Interviewer: What is the target?

Designer: It is the repressor protein of the haloarchaeal phage PhiH1, or possibly one domain of it. The binder is a 122-residue nanobody. Every structure and binding effect here is computed, not measured.

Interviewer: These are the sequences, each numbered straight along its chain.

Target: MVPADPSILEFLHSARDPYGDPAILSPSTVSKNVPFGADHVGTRLREDLQDNGLVEQTERGYYRLTPMGDRLMSGEIRPDELSDG

Starting nanobody: QVQLVESGGGSVQPGESLRLSCQASGRTFGNMYFAWYRQAPGKQRELVARIAFFGGAVYGDSAWGRFTISRDNTRNTVYLQMTSLNVEDTAVYYCNGQLLNLGGGLTVDDYWGRGTQVTVSS

Co-folded model of the target and the binder:
């Protein structure tokens, strides 16, 4: 992980829709709320965070936490529960 | 490498409080998940509490609404505030840290402190 990742994940975790589910957000919106630029945020969302199943792209330019990412941020699962192979 | 050092253990009487601290070395604190575990003589190690990056916390049955885990990212320290202690809380308390690595596939580095003794006796 890089320094931006915990901040991106925490912001995505804090942002909820009216049903309590993770909100769908753009890198531009996320970058206004974390101390990292939109290009860097977009790269993290598109690459390592998505590739490892913590976020998902709902449509071009829009992301949200997956159920796995949400449980990781709430503390319901440990990081070692994600790496079962 | 990360080192975890527990402190704040000691002997107290039933009903008293203690605050345990776990100091983490290195620059990865903000990327780590932390937990407190405990182990009494002759028993299996059990989860006391777990905390995510910014405060999502889960408690084991042993905490029973009496313990609070917290973290201070500016001091690289995790805390366990224990209240209403009883003799069944006597154990070695261990700090655990898990560093999640995302590059090249999802892997975890797991770190443990040496533990701090908590003794509750009248």

Where is the site?

Designer: It spans the target's N-terminal stretch, the region around N52, and the residues from L72 onward. Initially, the binder's CDR2 lies near target P6, E10 and M73, CDR1 meets L72 and P79, and CDR3 reaches M1, N52, D80 and L82. Each mutant is compared with the best design so far, the parent sequence.

Interviewer: What is the expected binding outcome of F54V/V58T/L106V/V108L?

Designer: Probably greatly diminished binding, so the parent sequence stays. In the starting design, binder F54 rests on target P6 and E10, V58 on G75, L106 on N52 and L82, and V108 on P79 and D80. The mutant has no reliable docking arrangement, and no single substitution can be blamed.

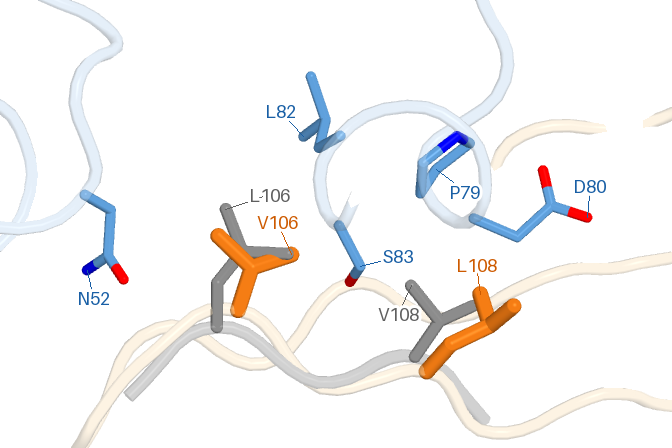
Binder L106V/V108L near target N52, P79, D80 and L82, with old side chains gray, new ones orange and target residues blue. Each close-up shows one of several predicted models, with close polar atoms joined by dashes; the description keeps to bonds found in a majority of the models.

Interviewer: Is R50E something I'd regret ordering, binding-wise?

Designer: Not really; predicted binding is unchanged, and R50 stays. This CDR2 arginine hydrogen-bonds to the target backbone at G75 and E76, but sits near the like-charged R78. Glutamate trades those bonds for a salt bridge with R78, so gain and loss may cancel.

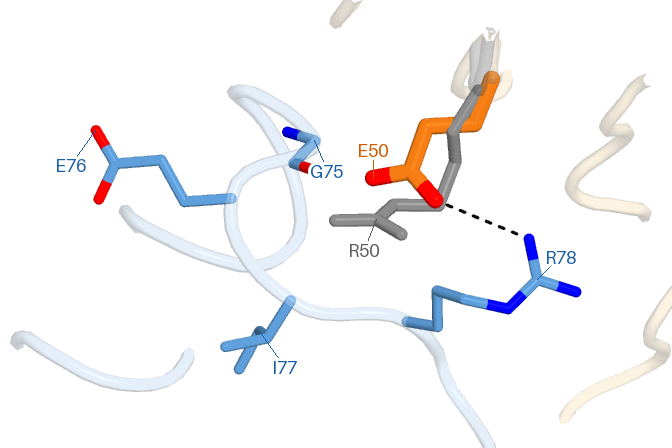
Binder R50E beside target G75, E76 and R78.

Interviewer: Would the G30E/Y33E/Q98K/G105I mutant hurt the binder's grip on the target?

Designer: Yes, it is predicted to weaken binding severely, and it is dropped. Binder Y33 lies against target L72 and P79, Q98 hydrogen-bonds to D80, and the glycines are peripheral. No dependable complex emerges afterward. A charge at position 33 could suit its nonpolar neighbours poorly, but that substitution isn't isolated.

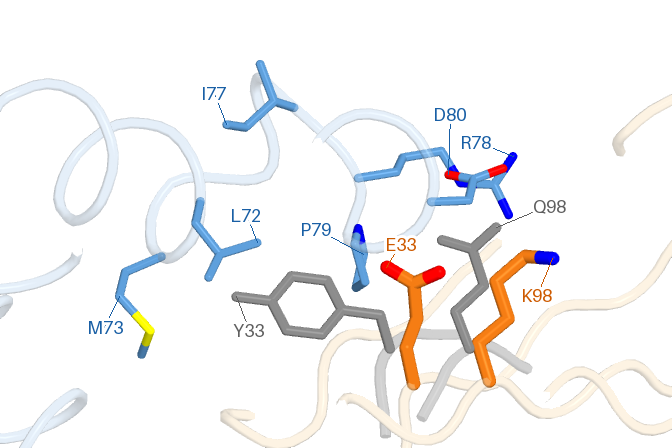
Binder Y33E/Q98K with target L72, M73, P79 and D80.

Interviewer: Is binding lower or higher after L102Q?

Designer: Lower, by prediction, so leucine stays. In CDR3, L102 nestles against target M1, D48, N52 and L54, and its backbone hydrogen-bonds to N52. With glutamine, the binder's placement becomes uncertain. The polar amide is probably a poor replacement beside methionine and leucine.

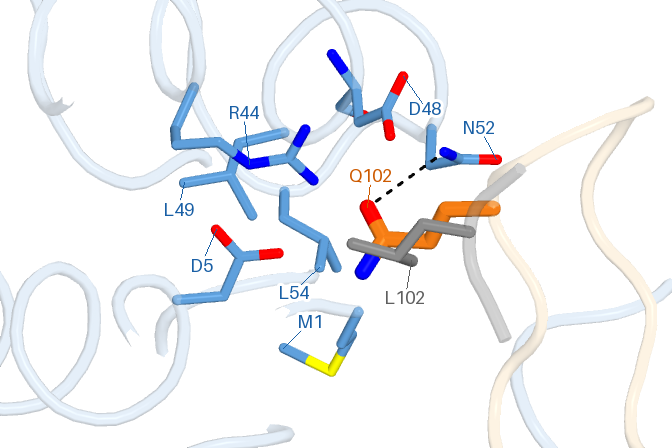
Binder L102Q among target M1, D48, N52 and L54.

Interviewer: Predict the direction in which G56S shifts affinity.

Designer: Neither direction; affinity is likely unchanged, and glycine stays. Binder G56 only grazes target M73, S74 and G75. Serine hydrogen-bonds to the M73 backbone and touches S74, but binder A52 loses its contact with M73, which may offset the gain.

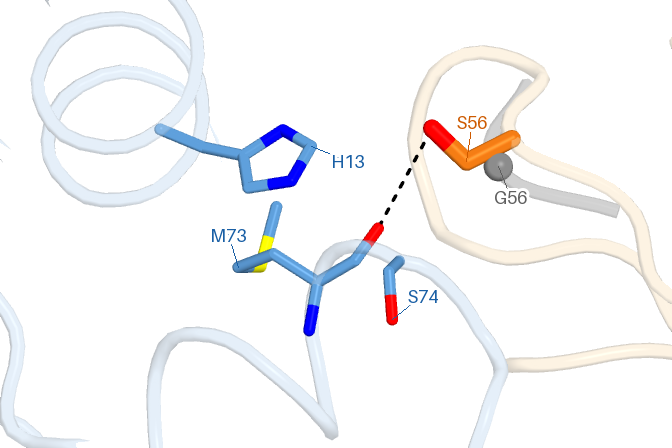
Binder G56S near target H13, M73 and S74.

Interviewer: Would Y33F bind any differently from the parent sequence?

Designer: Yes, more strongly in the prediction, and it becomes the parent sequence. Removing this CDR1 hydroxyl sacrifices a hydrogen bond to the backbone of target L72. The ring still meets L72 and P79 and adds M73, although binder F54 loses target P6. I infer that this hydrophobic patch values nonpolar contact over that bond.

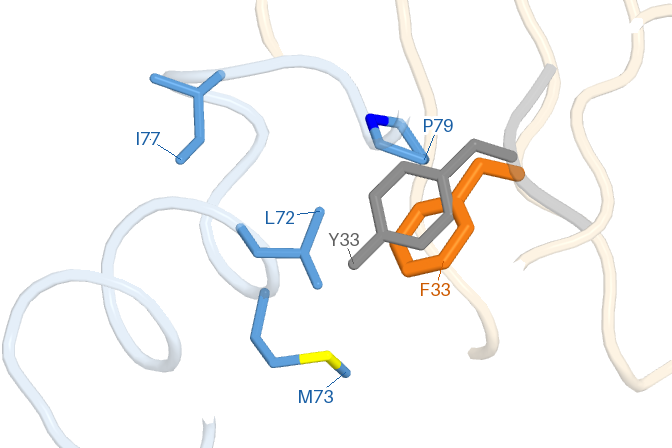
Binder Y33F against target L72, M73 and P79.

Interviewer: What should I expect from N31G/F33M/F53L/G105R?

Designer: Probably diminished binding, so none is kept. Binder M33 retains target L72 and P79 but loses M73, while L53 keeps the phenylalanine's partners, M1, P6 and M73. Positions 31 and 105 remain marginal, and binder R50 loses its bond to target E76. Removing the aromatic rings may loosen the fit, though the substitutions can't be separated.

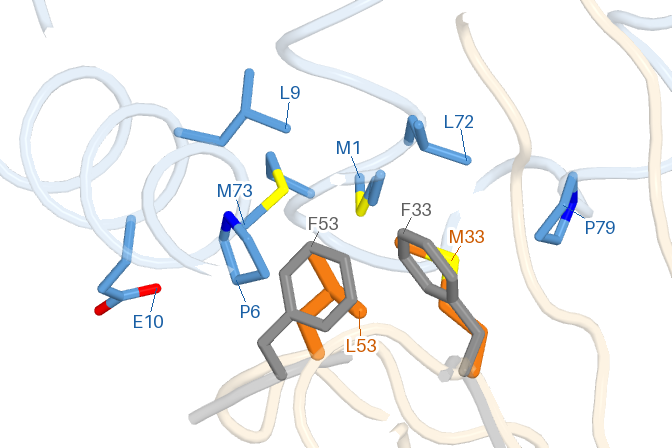
Binder F33M/F53L with target M1, P6, L72, M73 and P79.

Interviewer: Would I regret ordering G105L?

Designer: Not really; computed binding is about the same, and glycine stays. Binder G105 just brushes target N52, and leucine finds no lasting partner. Binder L106 loses its backbone hydrogen bond to N52, apparently at little cost.

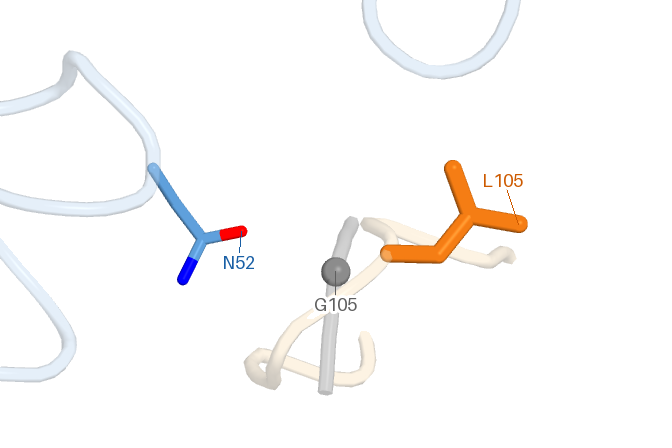
Binder G105L near target N52.

Interviewer: Would G104P hurt the grip?

Designer: No, predicted binding holds steady, and the parent sequence stands. Neither residue at this CDR3 position engages the target consistently. Binder L102 and L106 lose their backbone bonds to target N52, perhaps because proline constrains the loop, which suggests those bonds contribute little.

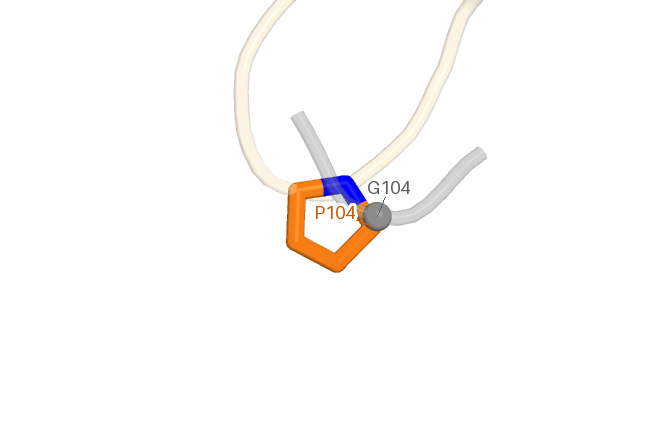
Binder G104P, with no target residue close enough to draw.

Interviewer: Is binding lower or higher after A52L?

Designer: Much higher, as modelled, and this becomes the parent sequence. The binder's alanine touches only target M73, whereas leucine covers M73, S74 and G75, probably filling space left empty in CDR2. Binder F54 also gains target P6 and S7. Binder R50 loses its bond to E76 but escapes the repulsion from R78, and binder F33 gives up M73.

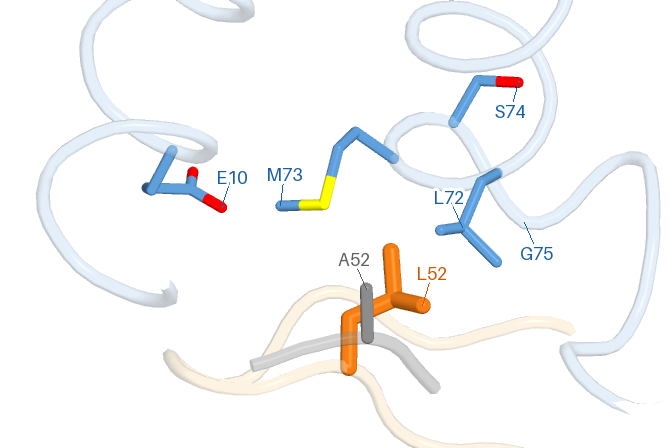
Binder A52L beside target E10, M73, S74 and G75.

Interviewer: Which way does F54I/V58T/L106V/V108L shift affinity?

Designer: Upward; affinity likely rises, and all four enter the parent sequence. The binder shifts on the target. Its I54 leaves target P6, keeps S7 and E10, and makes a backbone hydrogen bond to E10, while T58 lets go of G75. Binder V106 loses its bond to N52 but lies against N52, L54 and L82. Binder L108 leaves D80 for the hydrophobic cluster of L72, P79 and L82, and R50 now bonds to the target's M73 backbone.

Three of these substitutions also appear in the very first mutant. Their different fate could reflect isoleucine rather than valine at binder position 54, or the presence of F33 and L52.

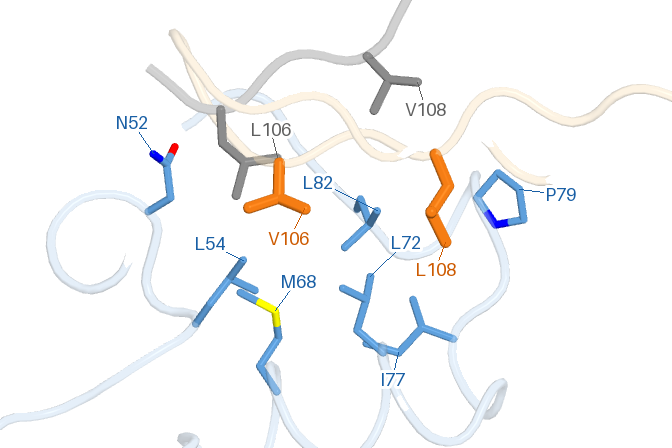
Binder L106V/V108L with target N52, L54, L72, P79 and L82.

Interviewer: Would T107V bind any differently from the parent sequence?

Designer: Yes, more weakly by prediction, so threonine stays. Both CDR3 residues only skim target L82, and the contacts don't explain the drop.

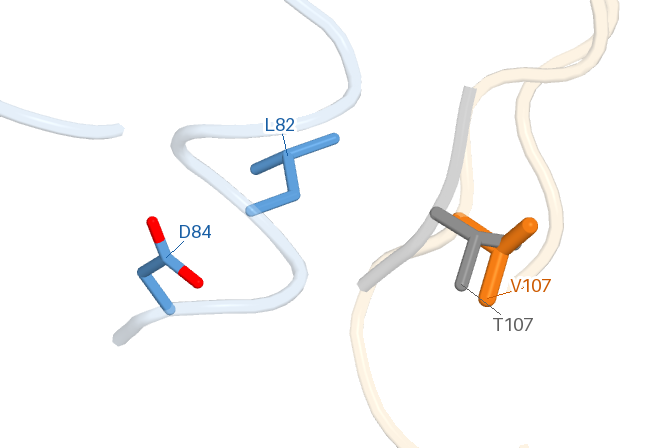
Binder T107V near target L82 and D84.

Interviewer: What is the expected outcome of N101R?

Designer: Probably unchanged binding, and it isn't adopted. Binder N101 has no stable partner, and arginine only grazes target M1. New hydrogen bonds, from binder R50 to the target's L72 backbone and from the binder's G103 backbone to N52, bring no clear benefit.

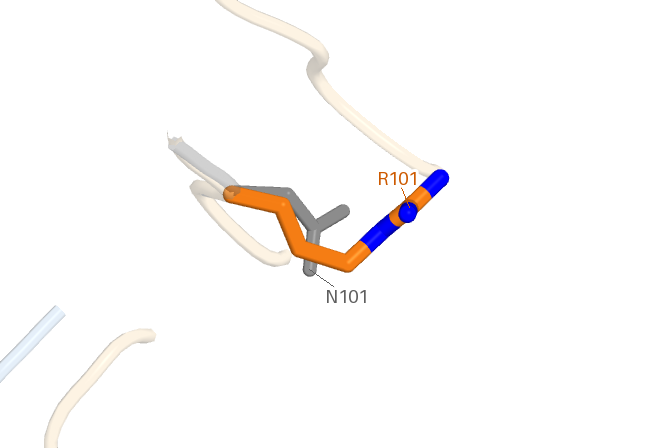
Binder N101R, with no target residue within drawing range.

Interviewer: Would I regret ordering G104P on this parent sequence?

Designer: Not really; predicted binding is again unchanged, and glycine stays. It now brushes target D84, which proline doesn't. Binder L108 loses target L72 and L82, so the loop appears to tolerate some rearrangement.

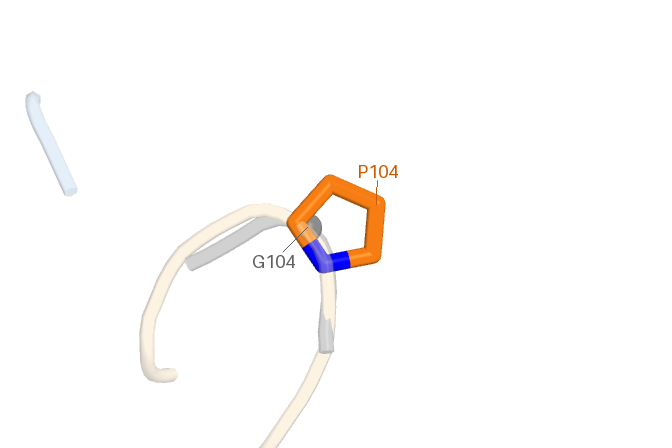
Binder G104P, with no target residue near enough to show.

Interviewer: Would R50K hurt the grip?

Designer: Yes, it is expected to weaken binding sharply, so arginine stays. Binder R50 hydrogen-bonds to the target's M73 backbone, while lysine merely skims S74 and G75. The charge is the same, so arginine's reach and bonding geometry probably matter. Glutamate is tolerated here in the starting design, but that is a different arrangement, with target R78 available for a salt bridge.

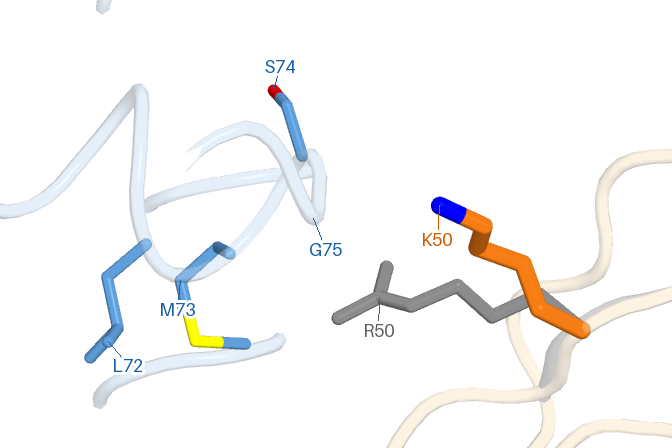
Binder R50K beside target L72, M73, S74 and G75.

Interviewer: Is binding lower or higher after L108F?

Designer: Much lower in the prediction, and leucine stays. Binder L108 fits among target L72, P79 and L82, but phenylalanine keeps only L72. Binder R50 also loses its bond to M73, and F53 loses target L9. Since G104P costs L108 contacts without harm, I suspect the damage comes from the bulky ring disturbing the wider interface.

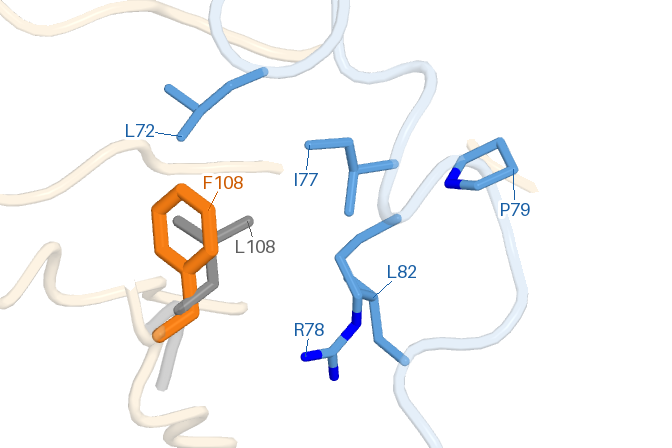
Binder L108F among target L72, P79 and L82.

Interviewer: Which way does F53R shift affinity?

Designer: Steeply downward, as computed, so phenylalanine stays. In CDR2, F53 sits against target P6, L9 and M73, with its backbone bonded to E10. Arginine leaves no credible bound structure. Despite the acidic E10 nearby, this nonpolar surface probably can't accommodate a charge.

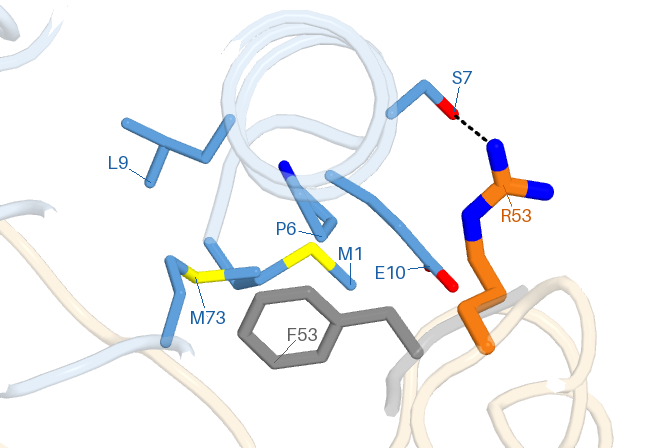
Binder F53R with target P6, L9, E10 and M73.

Interviewer: Would G30R bind any differently?

Designer: No, essentially no differently in the prediction, and it isn't kept. Either CDR1 residue makes only glancing contact with target P6, so arginine probably stays exposed to solvent. Binder L108 loses target L72 without evident cost.

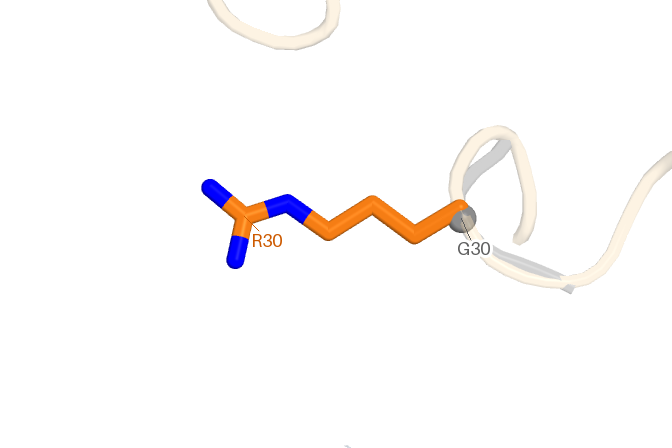
Binder G30R, with no target residue close enough to include.

Interviewer: What is the expected outcome of L52Y/F53P/L102R/G105A?

Designer: Probably far weaker binding, so the parent sequence stands. Binder L52 rests on target E10 and M73, F53 on P6, L9 and M73, and L102 on M1 and N52, while G105 is marginal. The mutant can't be placed with any certainty. Altering several hydrophobic anchors together is a plausible cause, but their shares are unknown.

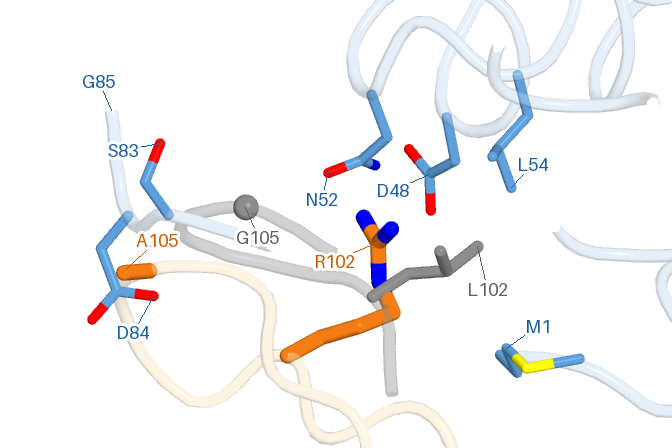
Binder L102R/G105A, laid onto the parent sequence's pose, near target M1, D48, N52 and L54.

Interviewer: Which design comes out best overall?

Designer: The one carrying Y33F/A52L/F54I/V58T/L106V/V108L. It is predicted to bind far better than the starting design, and its interface is modelled with confidence.

Final nanobody: QVQLVESGGGSVQPGESLRLSCQASGRTFGNMFFAWYRQAPGKQRELVARILFIGGATYGDSAWGRFTISRDNTRNTVYLQMTSLNVEDTAVYYCNGQLLNLGGGVTLDDYWGRGTQVTVSS

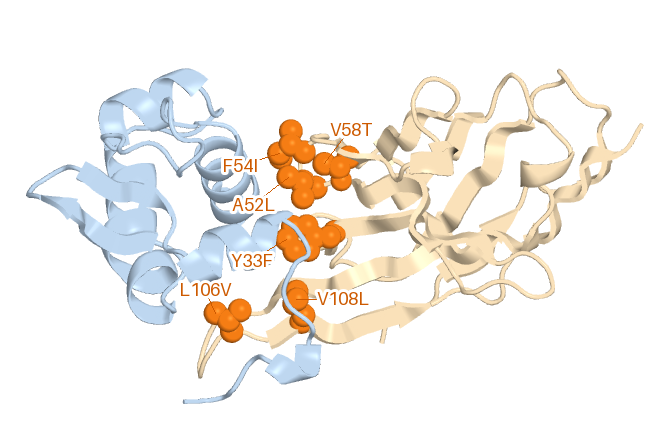
The whole final complex, with the target pale blue, the binder pale orange and side chains that differ from the start as orange spheres.

Interviewer: So what does this target want from a binder?

Designer: The predictions favor closely fitted hydrophobic side chains around target M73: phenylalanine at binder position 33, leucine at 52, and phenylalanine at 53, which also covers target P6 and L9. The binder's backbone from 53 to 56 hydrogen-bonds to target E10, and arginine at 50 reaches the M73 backbone.

In CDR3, they favor aliphatic residues: binder L100 and L102 by target M1, V106 by target L54 and L82, and L108 among L72, P79 and L82. Binder I54, V106 and L108 arrive together with T58, so their individual gains remain uncertain.

They disfavor arginine at binder position 53, glutamine at 102, phenylalanine at 108, lysine at 50 and, without a clear explanation, valine at 107. The single substitutions at 30, 56, 101, 104 and 105 change little, even when they add hydrogen bonds. The clearest predicted gains come from fitting nonpolar side chains to the surface around target M73.